Nanobody swaps against a copper ion binding protein

The target is a copper ion binding protein from Granulicatella, and the binder is a nanobody.

Target sequence: MIKEFKVEGLKCSGCAKAVENAVSAVEGVEKASVDFEAKKLTVEFLQDKAEEQKIIEAVSKAGYQAELA
Starting nanobody sequence: QVQLVESGGGPVEAGGSLRLSCAASGRVDDNYVFAWFRQAPGKEREFLSVLWWSSGLASIADSVKGRFTMSRDPAKITVYLQMNGLKPEDTAVYYCAARDKNIGGPKRSAEEYDDWGQGTQVTVSS

Predicted starting complex, target first:
């Protein structure tokens, strides 16, 4: 299952990697990819249920903001 | 780093069951993710399942969903792969692998795993 999020506060590509790492650590996430120019986070889950709030929390703990696109 | 030792492989008849074990030693903590892969002769390693050590949450690849399950025993620091309804195409060397959950990268990709066991052979006869 794939979900997209808008990400606020990305100022450089290094910040994008920090978001990717934080989201990738969430249980059930296969991978996370940030398109820095589009300010979009794409998350692929290993299971049928998406836990969007856990993604939003992970991004917030990394110092940014995310919302479903 | 952790050291991983697989066991429980061997010959089995089609339709049978096996339970593979992967005993971990070294520093195992809540940051570890464990996975099972297999490799048939002449093929690349195939992802089977992943488990987050912290919670025991596991996910199984679609190709073996309904037949294989992954679990853990925290007291023995061991992960398991229960394989039911075995078929000749399940014949392969089965590998246990581990990585840090905080490193980015796909959980299905073998190159993202730092620690590997030696493998255990499963041979399914028809």

Every structure and every verdict on binding below is computed, not measured in a laboratory. Residues are numbered sequentially along each chain, and "the parent" always means the best design so far.

If L57->V in CDR2 and K101->G, P106->H and K107->R in CDR3 were made together, would you call the result a stronger or weaker binder? Weaker, by prediction, so the parent stays. In the parent, L57 lies against the target's loop residue E27, P106 against strand residue K31, and K101 only brushes helix residues S24 and A25. K107 does far more: its side chain hydrogen-bonds to S24 and to the backbone of S24 and V29, its backbone pairs with strand residue E30, and it rests on L46. The mutant's contacts can't be placed reliably. Disturbing K107 is a plausible cost, but four swaps share the blame.

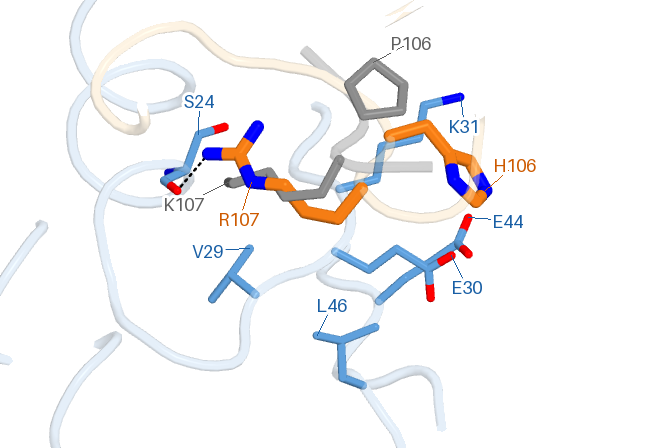
K107->R and P106->H beside target residues S24, V29, E30, K31, E44 and L46, with the old side chains gray, the new ones orange and the target blue. In every panel, a dashed line is a polar contact in that particular model; some don't hold up in repeat predictions, and the text doesn't count them.

Does the mutant with L57->I and K107->R retain, exceed or fall short of the parent's binding? It is predicted to fall short. The parent's L57 covers E27, while K107 holds S24, V29 and E30; no dependable contacts can be read for their replacements. Arginine keeps lysine's positive charge, so charge alone probably doesn't make K107 useful, though L57->I may contribute.

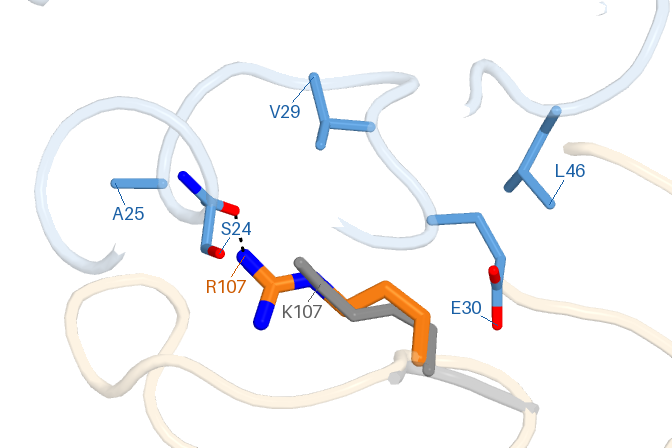
K107->R beside target residues S24, A25, V29, E30 and L46.

Does combining L57->V with G105->Y in CDR3 represent an improvement in binding to the target? No, the prediction is a regression. L57 sits on E27 in the parent, and G105 passes close to S24 and E30 with little real contact. The new arrangement is too uncertain to describe. Tyrosine puts a large ring where glycine had no side chain, so crowding is a fair inference, but the smaller V57 is not cleared.

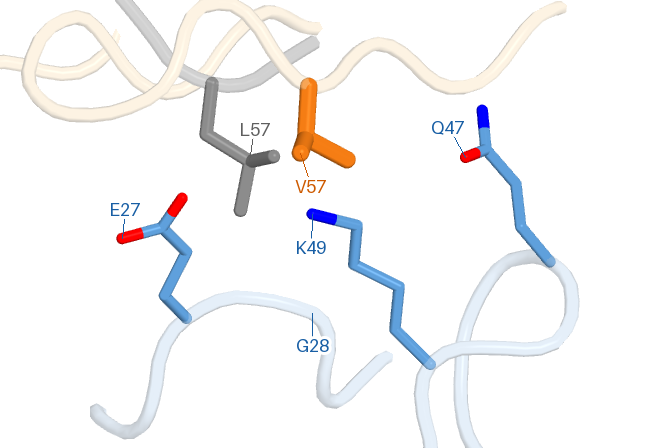
L57->V beside target residues E27, G28, Q47 and K49.

If P106->H and K107->R were made without any change at L57, would the binder be stronger or weaker? Weaker, the model says. P106 gives up its place against K31, and K107 its hydrogen bonds to S24 and V29 and its pairing with E30, with no trustworthy replacements visible. Leaving L57 alone doesn't rescue the pair. Arginine's larger head group may fit poorly where lysine sat, but histidine changes at the same time.

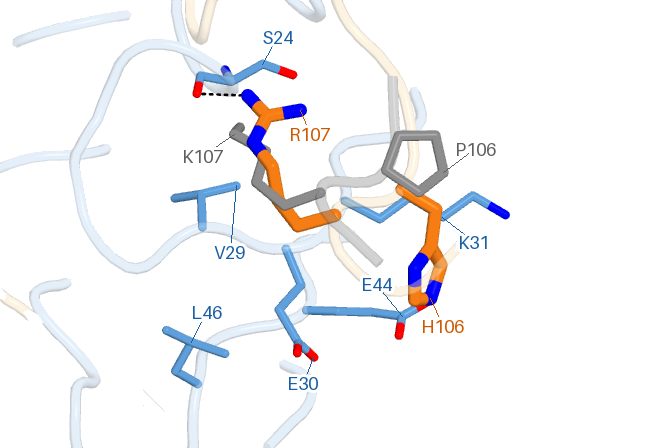
K107->R and P106->H beside target residues S24, V29, E30, K31, E44 and L46.

Does a mutant carrying G104->F and K107->V retain, exceed or fall short of the parent's binding? It falls short, by prediction. G104 lightly approaches the helix residues N21 and S24, and K107 is the hydrogen-bonding lysine already described. The mutant's own contacts remain unclear. Valine's side chain cannot form hydrogen bonds, so losing those to S24 and V29 is a likely part of the cost; the bulky F104 may be another.

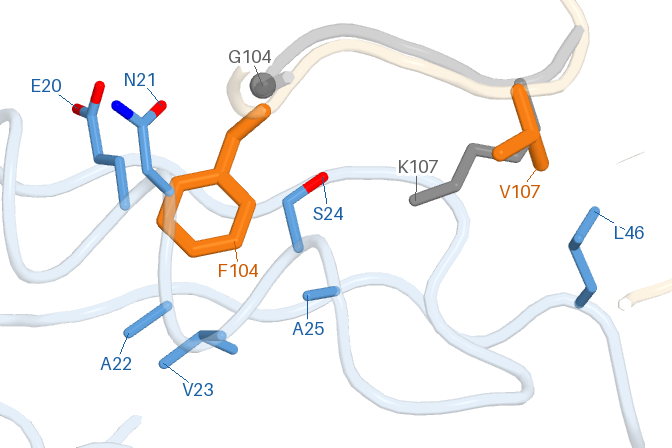
K107->V and G104->F, laid onto the earlier design's pose, near target residues E20, N21, A22, V23, S24, A25 and L46.

Does the CDR2 set V50->A, S54->R, S55->A and L57->I represent an improvement? No, a predicted regression. In the parent, S54 and S55 both hydrogen-bond to the target's E27, L57 covers the same residue, and V50 grazes L46. What replaces them is not resolved. Alanine has no side-chain group for hydrogen bonding, so A55 probably gives up one link to E27, but the four swaps can't be separated.

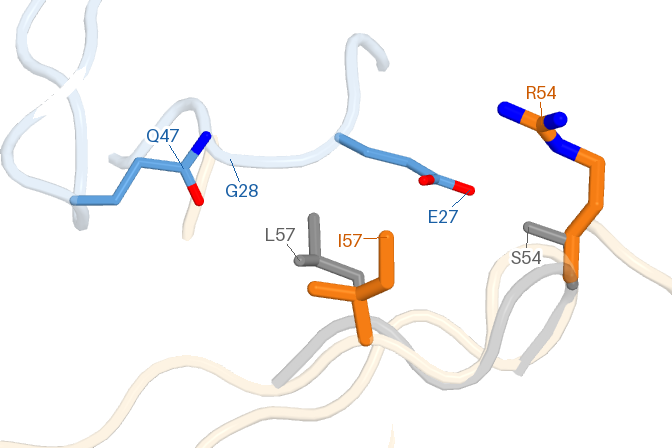
L57->I and S54->R, laid onto the earlier design's pose, near target residues E27, G28 and Q47.

If V50->F and W52->R were made in CDR2, would you expect a stronger or weaker binder? Weaker, according to the prediction. The parent's W52 spreads over E27, G28 and L46, with V50 just reaching L46. The mutant's contacts are not settled. Arginine could attract the negative E27, yet that apparently doesn't make up for the lost aromatic surface, if W52->R is the main cause.

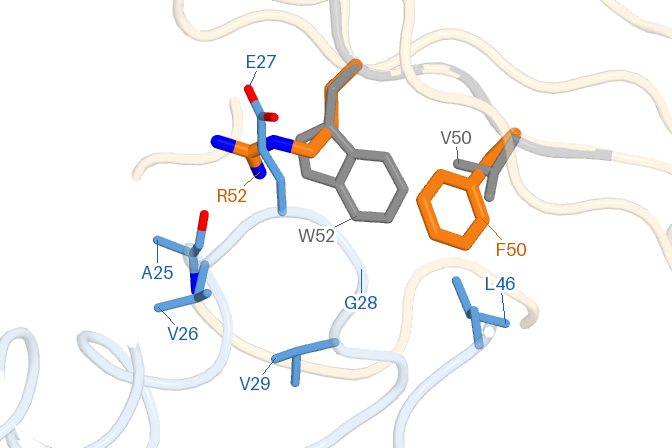
W52->R and V50->F, laid onto the earlier design's pose, near target residues A25, V26, E27, G28, V29 and L46.

Does S54->Q, made with N102->W in CDR3, retain, exceed or fall short of the parent's binding? It is predicted to exceed it, and both swaps carry forward. Q54 loses the hydrogen bond to E27 and now merely skims it. W102 lies against A25, where N102 had only light contact with N21 and A25, and K107 also settles against E30. The tryptophan's broad surface may offset the loss at Q54, though the pair was never split.

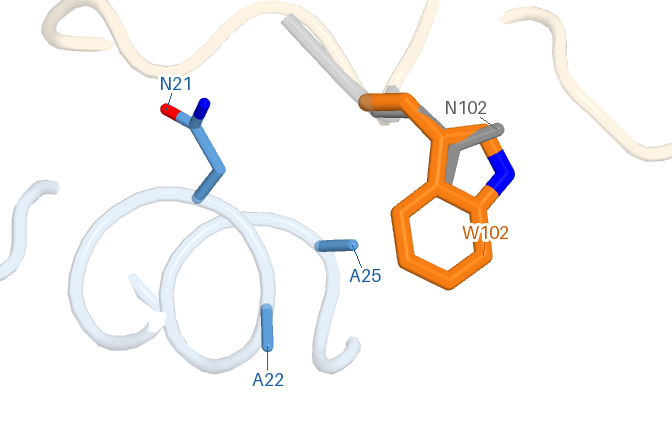
N102->W beside target residues N21, A22 and A25.

Does adding W52->N, P106->L, K107->R and R108->P to this new parent represent an improvement? No, a large predicted regression. W52 covers E27, G28 and L46; P106 touches K31; K107 binds S24, V29 and E30. R108 lies on E30 and L46, forms a backbone hydrogen bond to E30, and makes a salt bridge with strand residue E44. None of the new contacts is clear. Proline carries no charge, so loss of that salt bridge is a likely contributor among several.

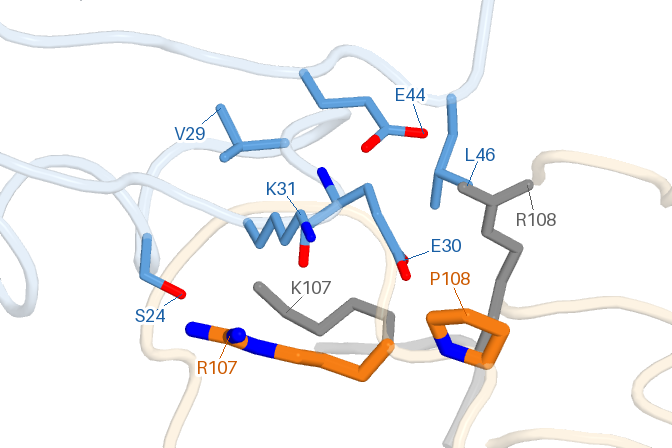
K107->R and R108->P, laid onto the earlier design's pose, near target residues S24, V29, E30, K31, E44 and L46.

If W52->R, Q54->N, L57->I and P106->H were made, would the result be stronger or weaker? Much weaker, by prediction. W52 and L57 both cover E27 in the parent, W52 also reaches G28 and L46, Q54 skims E27, and P106 sits on K31. The mutant gives no reliable picture of their successors. Trading tryptophan's aromatic surface for a charged chain again looks costly, but it isn't isolated.

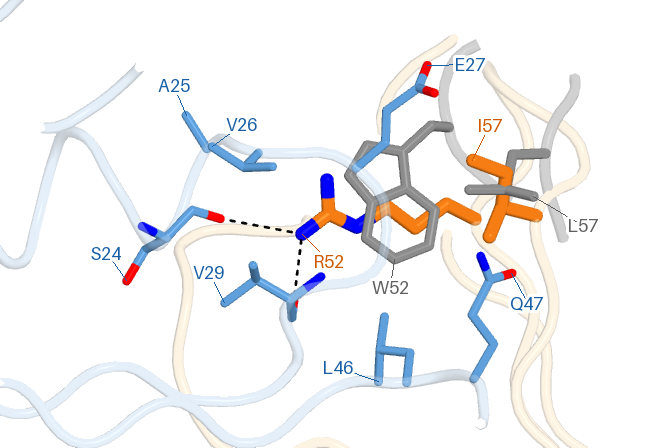
W52->R and L57->I beside target residues S24, A25, V26, E27, V29, L46 and Q47.

Does the mutant with A58->T in CDR2 and I103->V in CDR3 retain, exceed or fall short of the parent's binding? It exceeds it, in the prediction, and becomes the parent. T58 gains a backbone hydrogen bond to the target's Q47, while V103 loses I103's slight touch on S24. Elsewhere, S55 adds a backbone hydrogen bond to E27 and P106 moves onto E30, but K107 gives up its backbone pairing with E30 and its packing on E30 and L46. With gains and losses this mixed, the contacts don't explain the result.

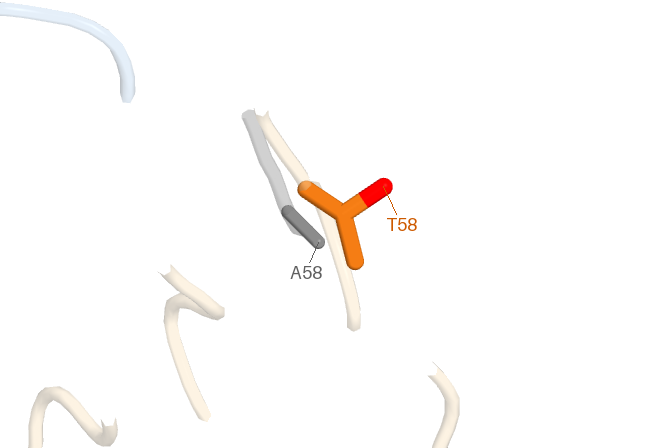
A58->T in the nanobody, with no target residue close enough to be drawn.

Does P106->G with R108->E represent an improvement? No, a large predicted regression. P106 now rests on E30, and R108 makes salt bridges with both E30 and E44. The mutant's contacts can't be trusted. Glutamate is negative, so it should repel the two acids that arginine attracts; that is a plausible cause, with P106->G as a second suspect.

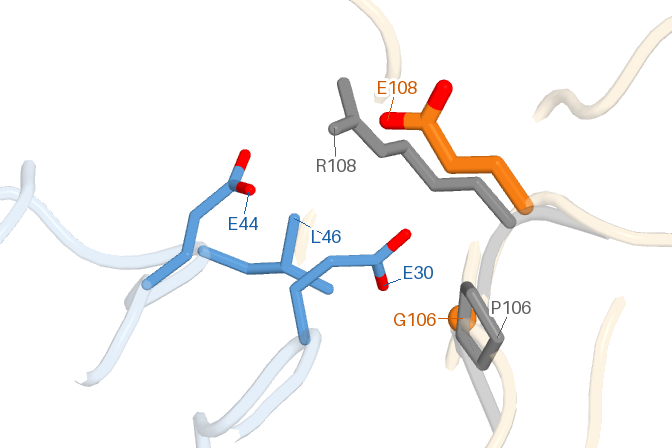
R108->E and P106->G, laid onto the earlier design's pose, near target residues E30, E44 and L46.

If V50->I, S55->H, L57->I and S59->G were made across CDR2, would you call the result stronger or weaker? Weaker, by prediction, even though several contacts grow. I50 now rests on L46, and H55 keeps its hydrogen bonds to E27 while lying against it. The binder's F47 reaches L46, and K107 recovers its pairing with E30 and lies on it. On the other side, I57 stays on E27 but leaves Q47, P106 leaves E30, and S59 loses its hydrogen bond to the backbone of L46. Glycine has no side chain to make that bond, which may be what tips the balance.

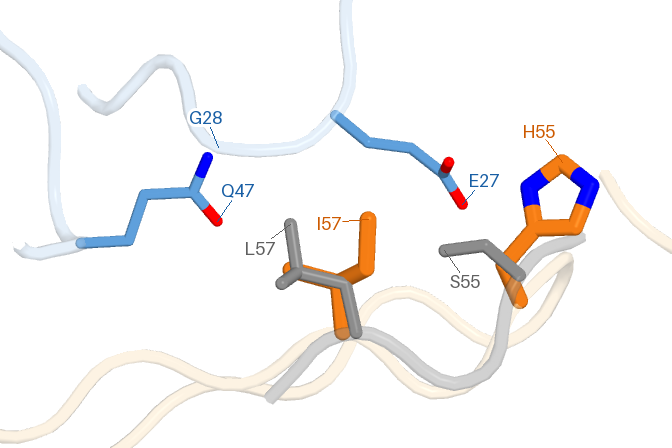
L57->I and S55->H beside target residues E27, G28 and Q47.

Does the mutant with G105->S and R108->K retain, exceed or fall short of the parent's binding? It falls far short, the prediction says. G105 is only near S24 and E30, while R108 bridges E30 and E44 and covers E30 and L46. No firm contacts emerge for the replacements. Lysine keeps the positive charge, so charge alone seems insufficient at 108, unless S105 does the damage.

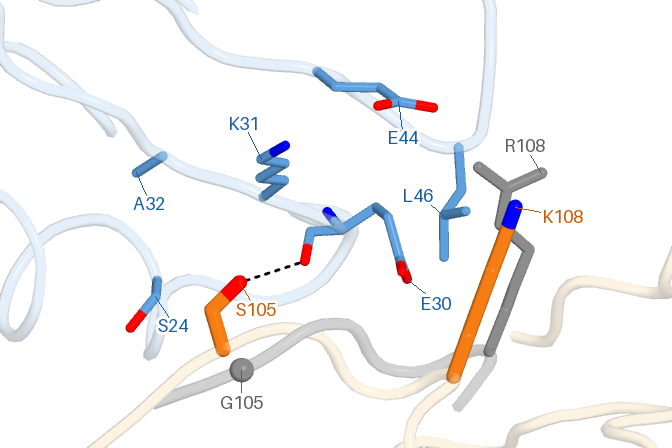
R108->K and G105->S beside target residues S24, E30, K31, A32, E44 and L46.

Does L57->N, made with K101->Q, represent an improvement? No, a large predicted regression. L57 lies across E27 and Q47 in this parent, and K101 lies on A25. Their replacements have no dependable placement. Asparagine is polar where leucine was greasy, a plausible reason for the loss, though glutamine also removes K101's charge.

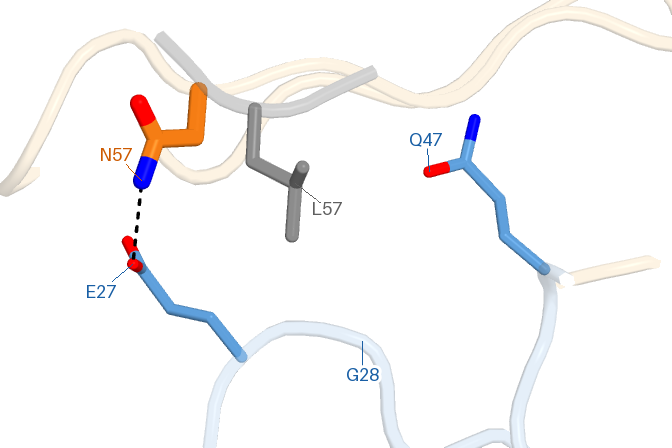
L57->N beside target residues E27, G28 and Q47.

If L57->I, W102->N, P106->H and S109->V were made together, would the binder be stronger or weaker? Stronger, by prediction, and all four carry forward, returning position 102 to its original asparagine. I57 covers E27 and K49, H106 moves from E30 to K31, and N102 only grazes N21 and A25. V109, like S109, doesn't touch the target. W52 and S55 gain packing on E30 and E27, and K101 gains a backbone hydrogen bond to S24. Against that, S59 loses its bond to L46's backbone, and K107 and R108 each lose a backbone hydrogen bond to E30. Isoleucine keeps a greasy surface on E27, which may help, but no single swap earns the credit.

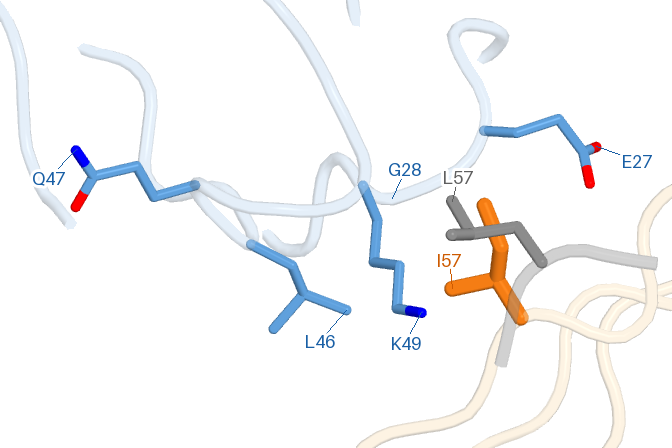
L57->I beside target residues E27, G28, L46, Q47 and K49.

Does the mutant with D100->R and E112->T, both in CDR3, retain, exceed or fall short of the parent's binding? It is predicted to exceed it, and both swaps stay. Neither position touches the target before or after. N102 now lies on A25, while K101 loses its backbone pairing with A25. Both swaps remove a negative charge, but the contacts don't show why that would help.

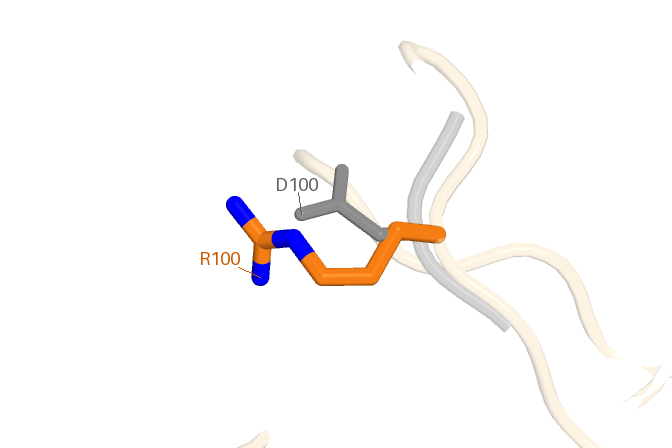
D100->R in the nanobody, with no target residue close enough to be drawn.

Does N102->G with G104->T represent an improvement? No, a large predicted regression. N102 had rested on A25, and G104 had made a backbone hydrogen bond to N21. Now G102 merely comes near E44, T104 touches nothing on the target, and the whole binder shifts. Glycine has no side chain to cover A25, which may loosen this end of CDR3, though T104 could equally be responsible.

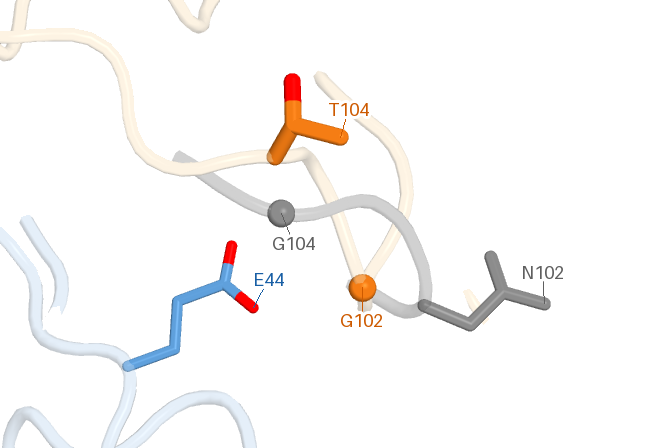
N102->G and G104->T, with the old binder laid onto the new pose, near target residue E44.

The overall best is therefore the parent that gained D100->R and E112->T. It is predicted to bind far more strongly than the starting nanobody, with moderate confidence in its modelled interface.

Final nanobody sequence: QVQLVESGGGPVEAGGSLRLSCAASGRVDDNYVFAWFRQAPGKEREFLSVLWWQSGITSIADSVKGRFTMSRDPAKITVYLQMNGLKPEDTAVYYCAARRKNVGGHKRVAETYDDWGQGTQVTVSS

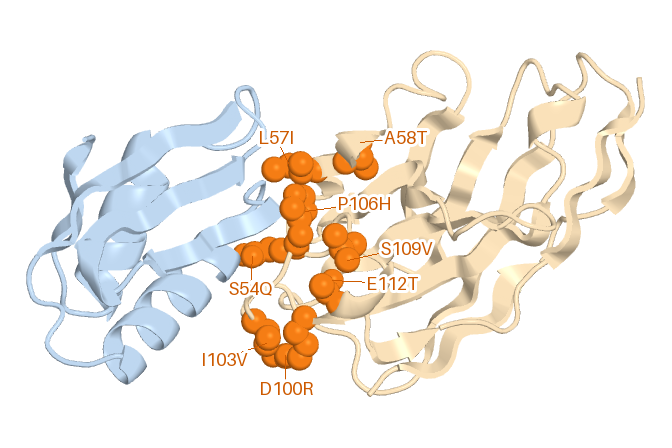
The whole final complex, with the target pale blue, the nanobody pale orange, and the side chains that differ from the start shown as orange spheres.

What does this target want from a binder? The predictions favor a CDR2 that covers E27, G28 and L46. Position 52 wants a broad aromatic: every mutant with arginine or asparagine there scores worse. Position 57 wants a greasy side chain; isoleucine appears in both losing and winning sets, while the asparagine set loses heavily. Small polar residues suit 55 and 59, near E27 and L46, though the evidence comes only from combined swaps.

In CDR3, the predictions favor keeping K107, which reaches S24, V29 and E30, and R108, which faces the acidic E30. Every set that replaces either one loses, even when the positive charge is kept. K101 is also worth keeping: in the final model it lies on A25 and forms a salt bridge with E27. Glycine looks safest at 104 and 105, where every set adding a side chain falls short. Position 106 is harder to read, because histidine loses in some sets and wins in another, where it sits on K31. At 102, tryptophan and asparagine each appear in winning sets, but glycine does not.

What to avoid, then, is negative charge facing E30 and E44, polar replacements for the greasy contact on E27, and loss of the aromatic at 52. Because nearly all these swaps were made in company, each lesson is a lead to test one residue at a time.